The target is a glyoxalase/fosfomycin resistance/dioxygenase domain-containing protein from Micavibrio aeruginosavorus.

Target sequence: MGSFYPILVSEKLIDTVNFYEDFFGFVPAIEKDGYVMLKGHDNPDLKIAIFDAKHECVSERVPPVQGLIISLEVADAKAAYDRLYMEGLELYKEYGHDIHGKPHFVVYDPNRVLVNVHEKTLVPDCLPF

Starting minibinder sequence: MKELRENYALFRAFREYIREKLDEFGRSQKGLPSREELEAFYDKYIPEFIEYLKENGLLEKYQ

Here is the predicted structure of the unmutated complex.
């Protein structure tokens, strides 16, 4: 298995690309008519691709994305929260702790996809098993 | 501010428009402002931003 990444079908291609570039350190890796692949600037293995919903390959066959949660690990969830809070993004969930007790918050992307921004779980680091 | 969030391009342009005032506001706080305070700050500048777009012939760009 070589790589793994989501491909979103979106009615808001440009807005979606700009959102992930503006707030999450993504940059375009591939740009074609009605399709963009994004990669993490500091982590090129981190990838998200977007199809315009009207693109020939997906139109009438693949509905616009629904029911997706993208989970992104960051070093410092509070710092990310404070920065993104000030930017005026719509929050699904304010800074707090997830069901595992780890710091996180959740924002909406332009497609109303949930973006869960959380700290890395370092369970093996602390466990003597 | 709700309406701007529904149009991400307009929301993005507004953030650029108020960047300096937003940075000053953030520095003037002893922590994170309340949601009500932050929304009031944004609502204060939205009419000015809309007028700026009209005066510069930019309003139709976001329609």
């Amino acid at each position: 298995m070589g790589s793994f990444y989501p491909i979103l079908v979106s009615e808001k291609l440009i807005d979606t690309v700009n959102f992930y570039e503006d707030f999450f350190g993504f940059v375009p890796a591939i740009e074609k008519d009605g399709y963009v692949m994004l990669k993490g600037h500091d982590n090129p293995d981190l990838k998200i691709a977007i199809f315009d919903a009207k693109h020939e390959c997906v139109s009438e066959r693949v509905p616009p994305v629904q029911g997706l949660i993208i989970s992104l690990e960051v070093a410092d969830a509070k710092a990310a929260y404070d920065r993104l809070y000030m930017e005026g993004l719509e929050l699904y969930k304010e800074y707090g702790h997830d069901i595992h007790g780890k710091p996180h918050f959740v924002v909406y992307d332009p497609n109303r996809v949930l973006v869960n921004v959380h700290e890395k779980t370092l369970v093996p680091d602390c466990l003597p098993f | 501010m709700k309406e701007l969030r529904e149009n991400y391009a307009l929301f993005r342009a507004f953030r650029e428009y108020i960047r300096e005032k937003l940075d000053e506001f953030g520095r003037s706080q002893k922590g994170l402002p309340s949601r009500e305070e932050l929304e009031a700050f944004y609502d204060k500048y939205i009419p000015e931003f809309i007028e700026y777009l009209k005066e510069n012939g930019l309003l139709e760009k976001y329609q």

All structures and effects described here are computed predictions, untested by experiment.

## Trial 1: R12->P

Swapped into the starting binder, R12->P is predicted to impair binding severely. Binder R12, in the second helix, lies against target N18 and forms a salt bridge with target D22. With proline, no reliable bound arrangement emerges, probably because it both removes the charge and disrupts helical hydrogen bonding. The starting design remains the parent sequence, the best so far and the basis for the next trial.

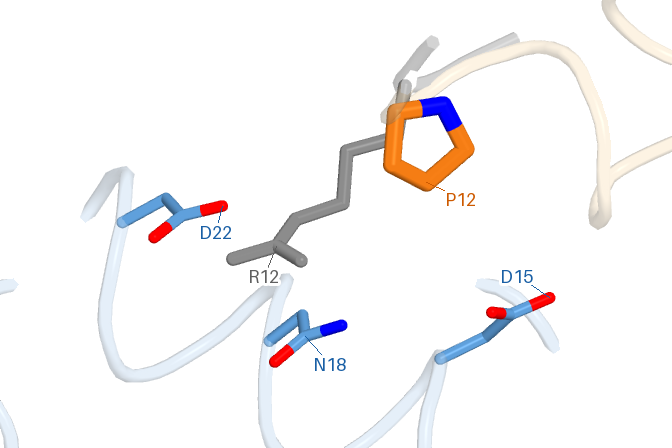
R12->P near target D15, N18 and D22, with the old side chain gray, the new one orange and target residues blue. These views use one predicted model apiece and draw its polar contacts as dashes; some don't hold up in repeat predictions, and the text doesn't count them.

## Trial 2: F11->W

Introduced into this binder, F11->W is predicted to be roughly neutral for binding. The phenylalanine rests against target G88 and L89, whereas tryptophan, whose ring carries a donor, hydrogen-bonds to the backbone of target E87. Binder R5 and Y8 lose some packing, which may offset the new bond. The replacement is not kept.

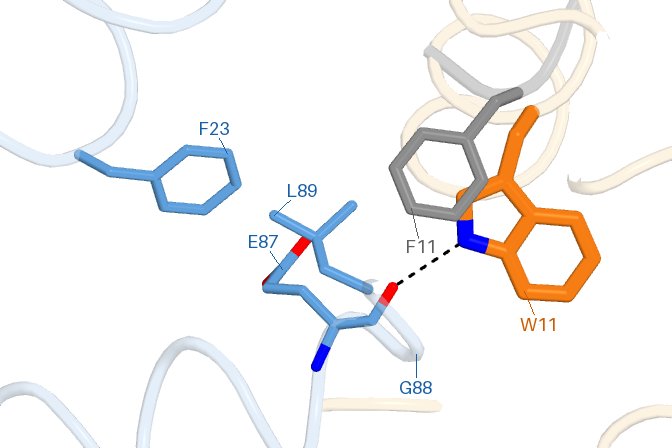
F11->W with target F23, E87, G88 and L89.

## Trial 3: E6->R + F11->P + R35->E

E6->R + F11->P + R35->E leaves the predicted hold on the target far looser. The new R6 reaches target E90, but P11 gives up the aromatic contact and places a proline within a helix. Binder E35 keeps its backbone hydrogen bond to target Y85, yet faces target E94 with a like charge where R35 made a salt bridge. Both the proline and the repulsion are plausible causes, and this trial cannot separate them.

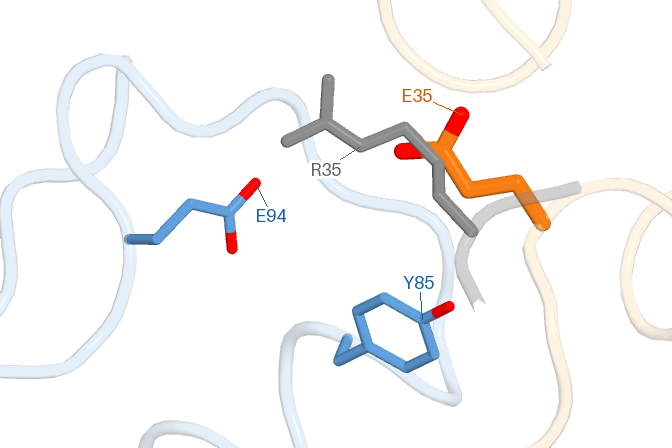
R35->E with target Y85 and E94.

## Trial 4: R35->Y

When R35->Y is modeled, the complex is destabilized. At the start of the binder's third helix, tyrosine preserves the backbone bond to target Y85, lies against target Y85 and E94, and hydrogen-bonds to the latter. These contacts apparently do not repay the lost salt bridge and the packing shed by binder R5 and Y8.

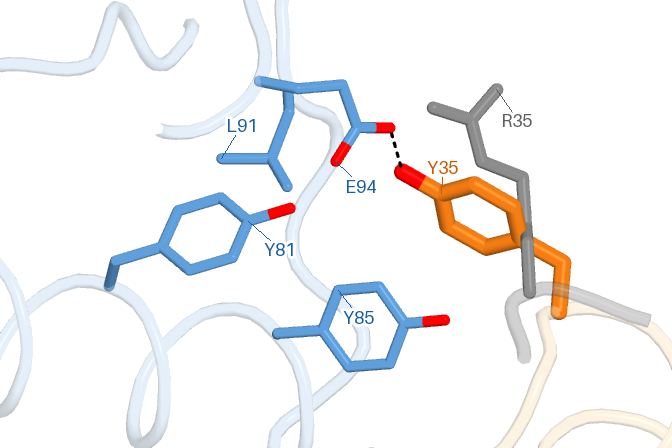
R35->Y with target Y81, Y85, L91 and E94.

## Trial 5: Y8->E

Against the parent sequence, the Y8->E variant loses heavily on predicted affinity. Binder Y8 nestles among target D15, N18, F19, F23 and P110 and hydrogen-bonds to target D22. The variant cannot be placed on the target with confidence. Glutamate likely fails because it removes the ring and brings negative charge to a partly nonpolar site bordered by aspartates.

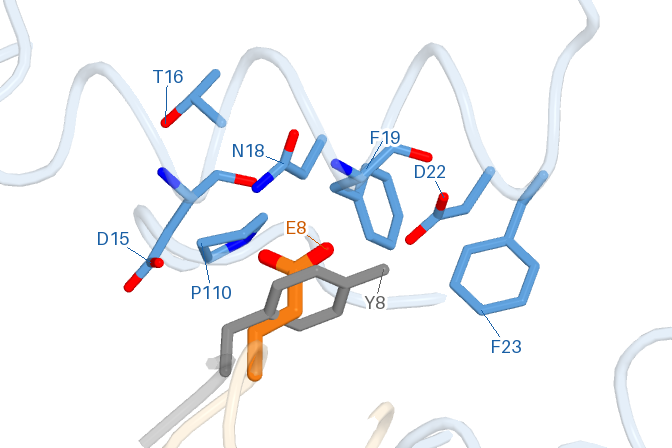
Y8->E, laid onto the parent's pose, with target D15, T16, N18, F19, D22, F23 and P110.

## Trial 6: F25->M

Swapped into the parent sequence, F25->M impairs predicted binding. Binder F25, in the second helix, presses against target M86, which the methionine only grazes. A broad, rigid ring seems to cover this nonpolar side chain better than a slender, flexible chain does.

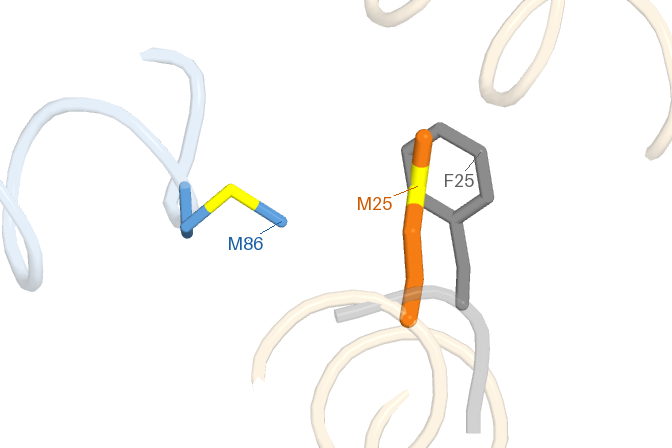
F25->M with target M86.

## Trial 7: R12->E

Introduced into this binder, R12->E is a predicted setback for binding. The salt bridge to target D22 gives way to a close approach of like charges. Binder R15 also loses its bridge to that aspartate and its contact with target F23, and binder F11 parts from target L89. Since glutamate suits a helix, the result points to a role for charge at this position.

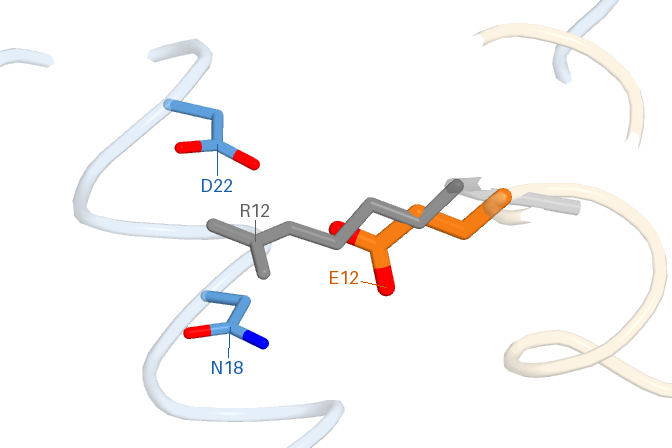
R12->E with target N18 and D22.

## Trial 8: R5->L + R12->A + L22->M

R5->L + R12->A + L22->M leaves the modeled grip much looser, with no dependable binding geometry. In the parent, binder R5 hydrogen-bonds to the backbone of target G88, R12 pairs with target D22, and binder L22 touches target M86. Leucine and alanine cannot reproduce the arginines' polar contacts, but the blame cannot be assigned to any one replacement.

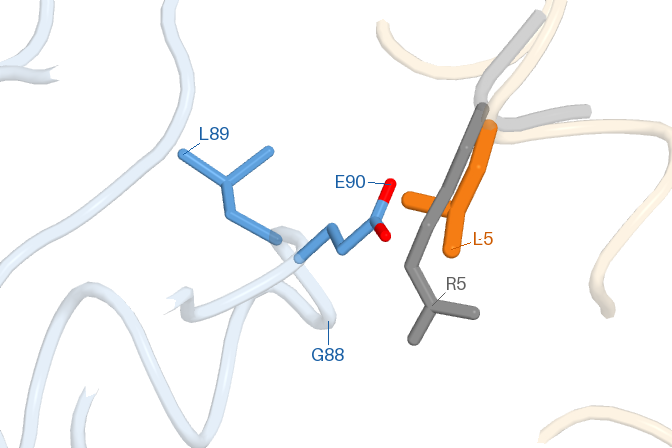
R5->L with target G88, L89 and E90.

## Trial 9: P33->A

When P33->A is modeled, the complex becomes less stable. Binder P33 sits in the loop between the second and third helices, its ring against target Y85 and M86. Alanine retains the backbone hydrogen bond to target Y85 but loses the ring's contacts. Proline probably helps by supplying nonpolar surface, and perhaps by stiffening the loop.

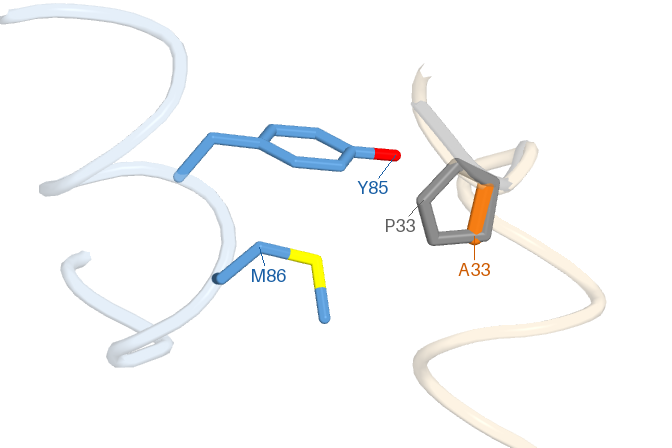
P33->A with target Y85 and M86.

## Trial 10: R5->E

Against the parent sequence, the R5->E variant wins on predicted affinity. R5, in the binder's first helix, bonds to the backbone of target G88 and leans on target E90, while glutamate makes no lasting contact. Binder R15 gains a hydrogen bond to the backbone of target E87, but binder Y8 loses touch with target N18, D22 and F23. The interface seems to shift, though the contacts do not clearly explain the gain. This variant becomes the parent sequence.

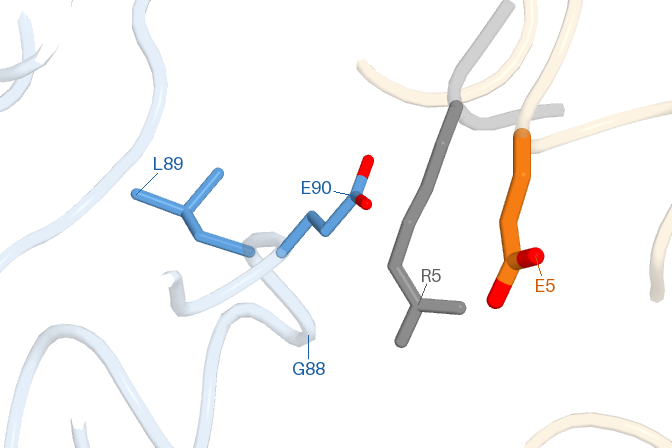
R5->E with target G88, L89 and E90.

## Trial 11: E36->K

Swapped into the new parent sequence, E36->K does little to alter predicted binding. Neither side chain at this position in the binder's third helix steadily engages the target, which probably explains why the charge reversal is tolerated. It is not carried forward.

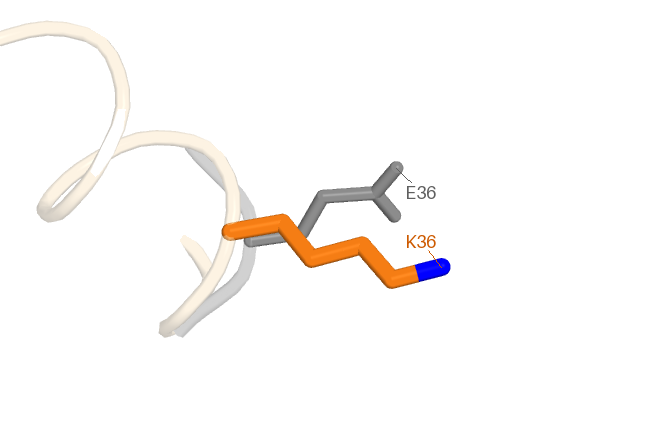
E36->K, with no target residue close enough to be drawn.

## Trial 12: Y8->I + R12->L + L22->F

Introduced into this binder, Y8->I + R12->L + L22->F is a major predicted setback. No credible complex is found. The variant gives up the ring of binder Y8, now against target D15, F19 and P110, and the bridge from R12 to target D22, while enlarging binder L22, which only brushes target M86 and E87. The individual effects are unresolved, but nonpolar side chains alone appear insufficient here.

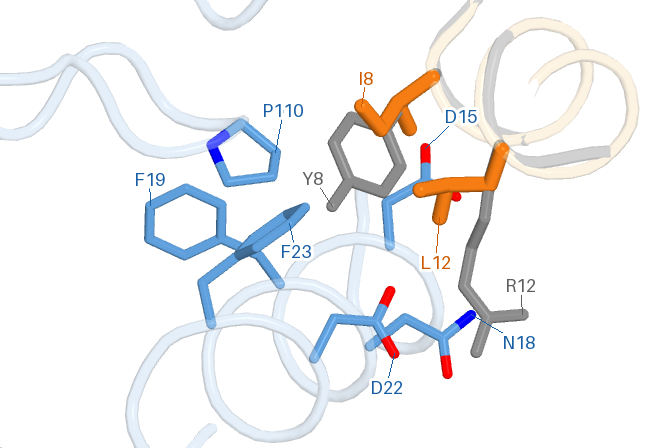
Y8->I + R12->L, laid onto the parent's pose, with target D15, N18, F19, D22, F23 and P110.

## Trial 13: L32->M

L32->M leaves the predicted hold on the target looser. From the binder's loop, L32 fits against Y81, D82, Y85 and M86 along a target helix. Methionine keeps the other contacts but loses target Y81. Both side chains are nonpolar, so the branched shape of leucine is the likely advantage.

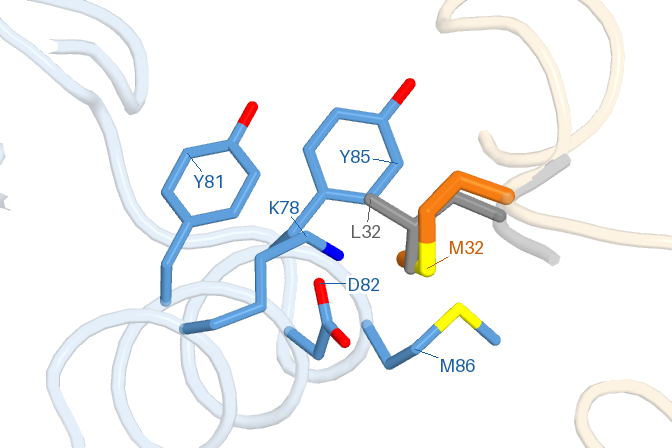
L32->M with target K78, Y81, D82, Y85 and M86.

## Trial 14: F11->D + R12->K + F25->M

When F11->D + R12->K + F25->M is modeled, the complex is strongly destabilized, and its arrangement becomes uncertain. Aspartate replaces the binder ring beside target G88, adding negative charge near an acidic surface. Lysine keeps a positive charge for target D22 but lacks arginine's forked hydrogen-bonding group. F25->M, beside target M86, is already unfavorable alone, so this trial does not show whether lysine could serve at position 12.

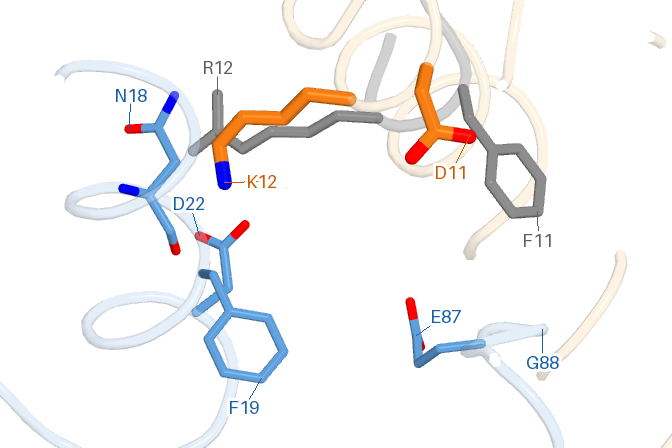
F11->D + R12->K, laid onto the parent's pose, with target N18, F19, D22, E87 and G88.

## Trial 15: Y42->P

Against the parent sequence, the Y42->P variant loses badly on predicted affinity. Binder Y42 extends from the third helix to hydrogen-bond with the backbone of target M86 and E87. With proline, the binder finds no convincing placement. The missing hydroxyl and a distorted helix could each be responsible.

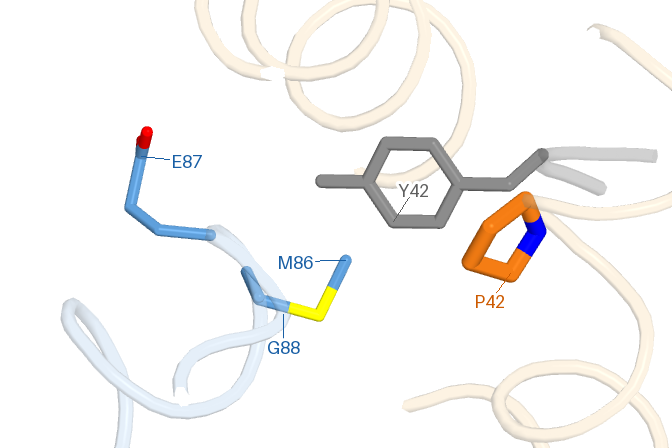
Y42->P, laid onto the parent's pose, with target M86, E87 and G88.

## Trial 16: E5->R + Y8->H + F14->Y

Swapped into the parent sequence, E5->R + Y8->H + F14->Y boosts predicted binding. The restored R5 regains its bond to the backbone of target G88 and its contact with target E90. The smaller ring of binder H8 stays against target D15 and P110 but leaves target F19. Binder position 14 has no steady target contact before or after, while binder R35 adds packing against target E94. No single replacement can be credited, and all three pass into the new parent sequence.

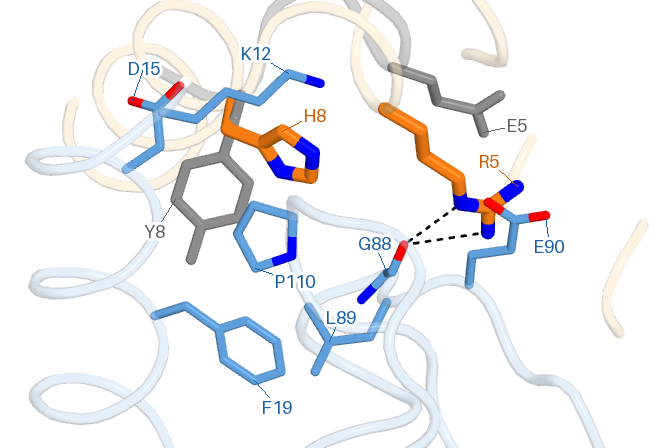
E5->R + Y8->H with target K12, D15, F19, G88, L89, E90 and P110.

## Trial 17: R5->E + L32->A + P33->L

Introduced into this binder, R5->E + L32->A + P33->L is a severe predicted setback, yielding no trustworthy bound structure. Besides removing the bond from R5 to target G88, it remodels both binder loop residues that cover target Y85 and M86. Because R5->E helps in an earlier background, while other replacements at 32 and 33 each hurt, the loop is the likelier cause.

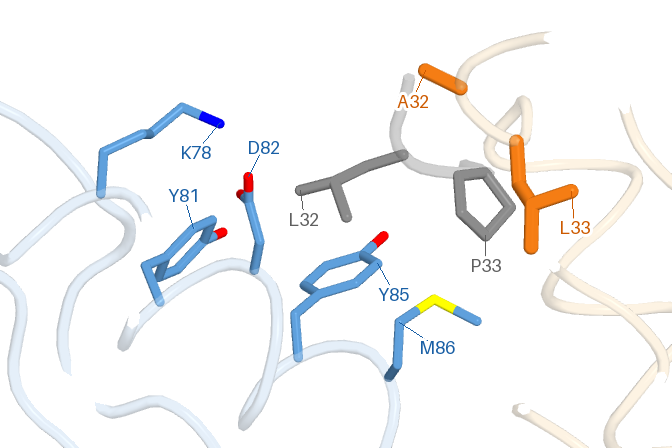
L32->A + P33->L, laid onto the parent's pose, with target K78, Y81, D82, Y85 and M86.

## Trial 18: E36->K

E36->K leaves the predicted hold on the target about as it was. Binder position 36 again makes no sustained contact. The neighboring R35 loses its packing against target E94 at no evident cost, and the parent sequence is retained.

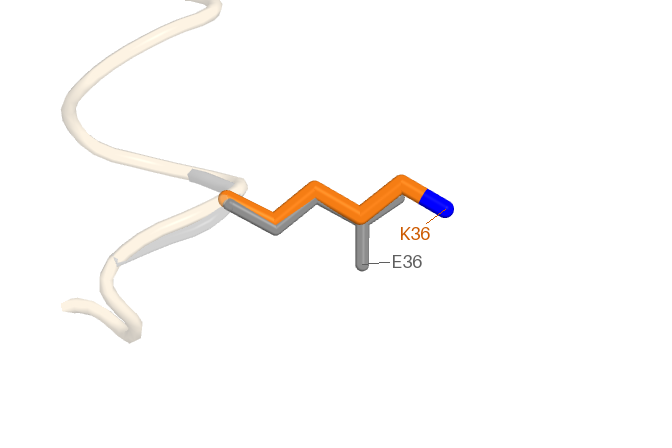
E36->K, with no target residue near enough to appear.

## Trial 19: A9->M

When A9->M is modeled, the complex is greatly destabilized. Binder A9 only skims target D15, whereas methionine reaches target I14 and N18. Binder H8 gains contacts with target D15, N18 and F19 but leaves target P110, and the distant binder R35 loses packing against target Y85 and E94. The larger side chain may tilt the binder, making new contacts at the expense of the overall fit.

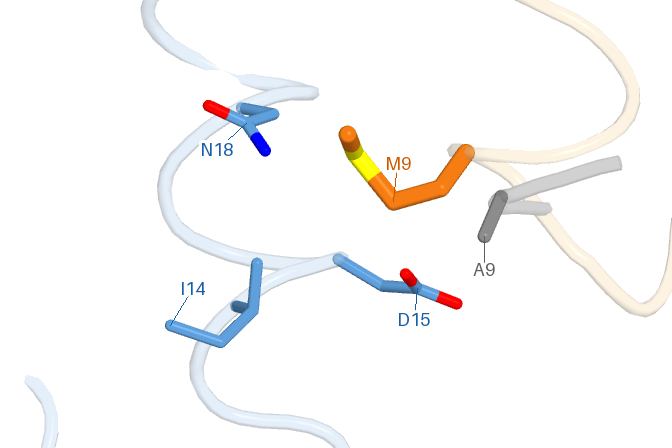
A9->M with target I14, D15 and N18.

## The resulting design

The best design comes from trial 16. With position 5 back to arginine, it differs from the start only by Y8->H + F14->Y, yet it is predicted to bind far better, with a confidently modeled interface.

Final sequence: MKELRENHALFRAYREYIREKLDEFGRSQKGLPSREELEAFYDKYIPEFIEYLKENGLLEKYQ

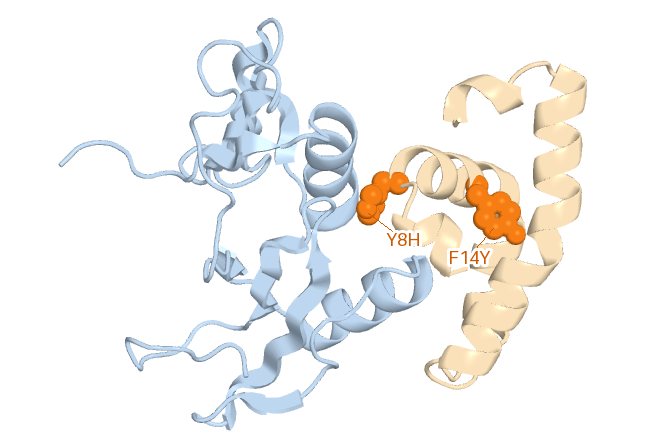
The final complex, with the target pale blue, the binder pale orange and side chains that differ from the start as orange spheres.

## What the target asks of a binder

The predictions favor positive charge opposite the target's acidic residues: binder R12 at target D22, R15 and R19 at target E87, and R35 at target E94. Target Y85 and M86 call for well-shaped nonpolar cover, supplied by binder F25, L32, P33 and L38. The target backbone from Y85 to G88 offers hydrogen bonds, taken up by binder P33, R35, Y42, R15 and R5, although the last is dispensable in at least one background. Of these positions, 15, 19 and 38 are never varied, so their roles rest on contacts alone.

Near target D15 and P110, the models favor a ring at binder position 8, histidine in the best design, with a small residue at 9. Position 11 accepts phenylalanine or tryptophan, and 36 tolerates either charge. They disfavor glutamate at 8 or 12, the loss of arginine at 35, proline within the contacting helices, methionine at 9, 25 or 32, and alanine in place of the loop proline.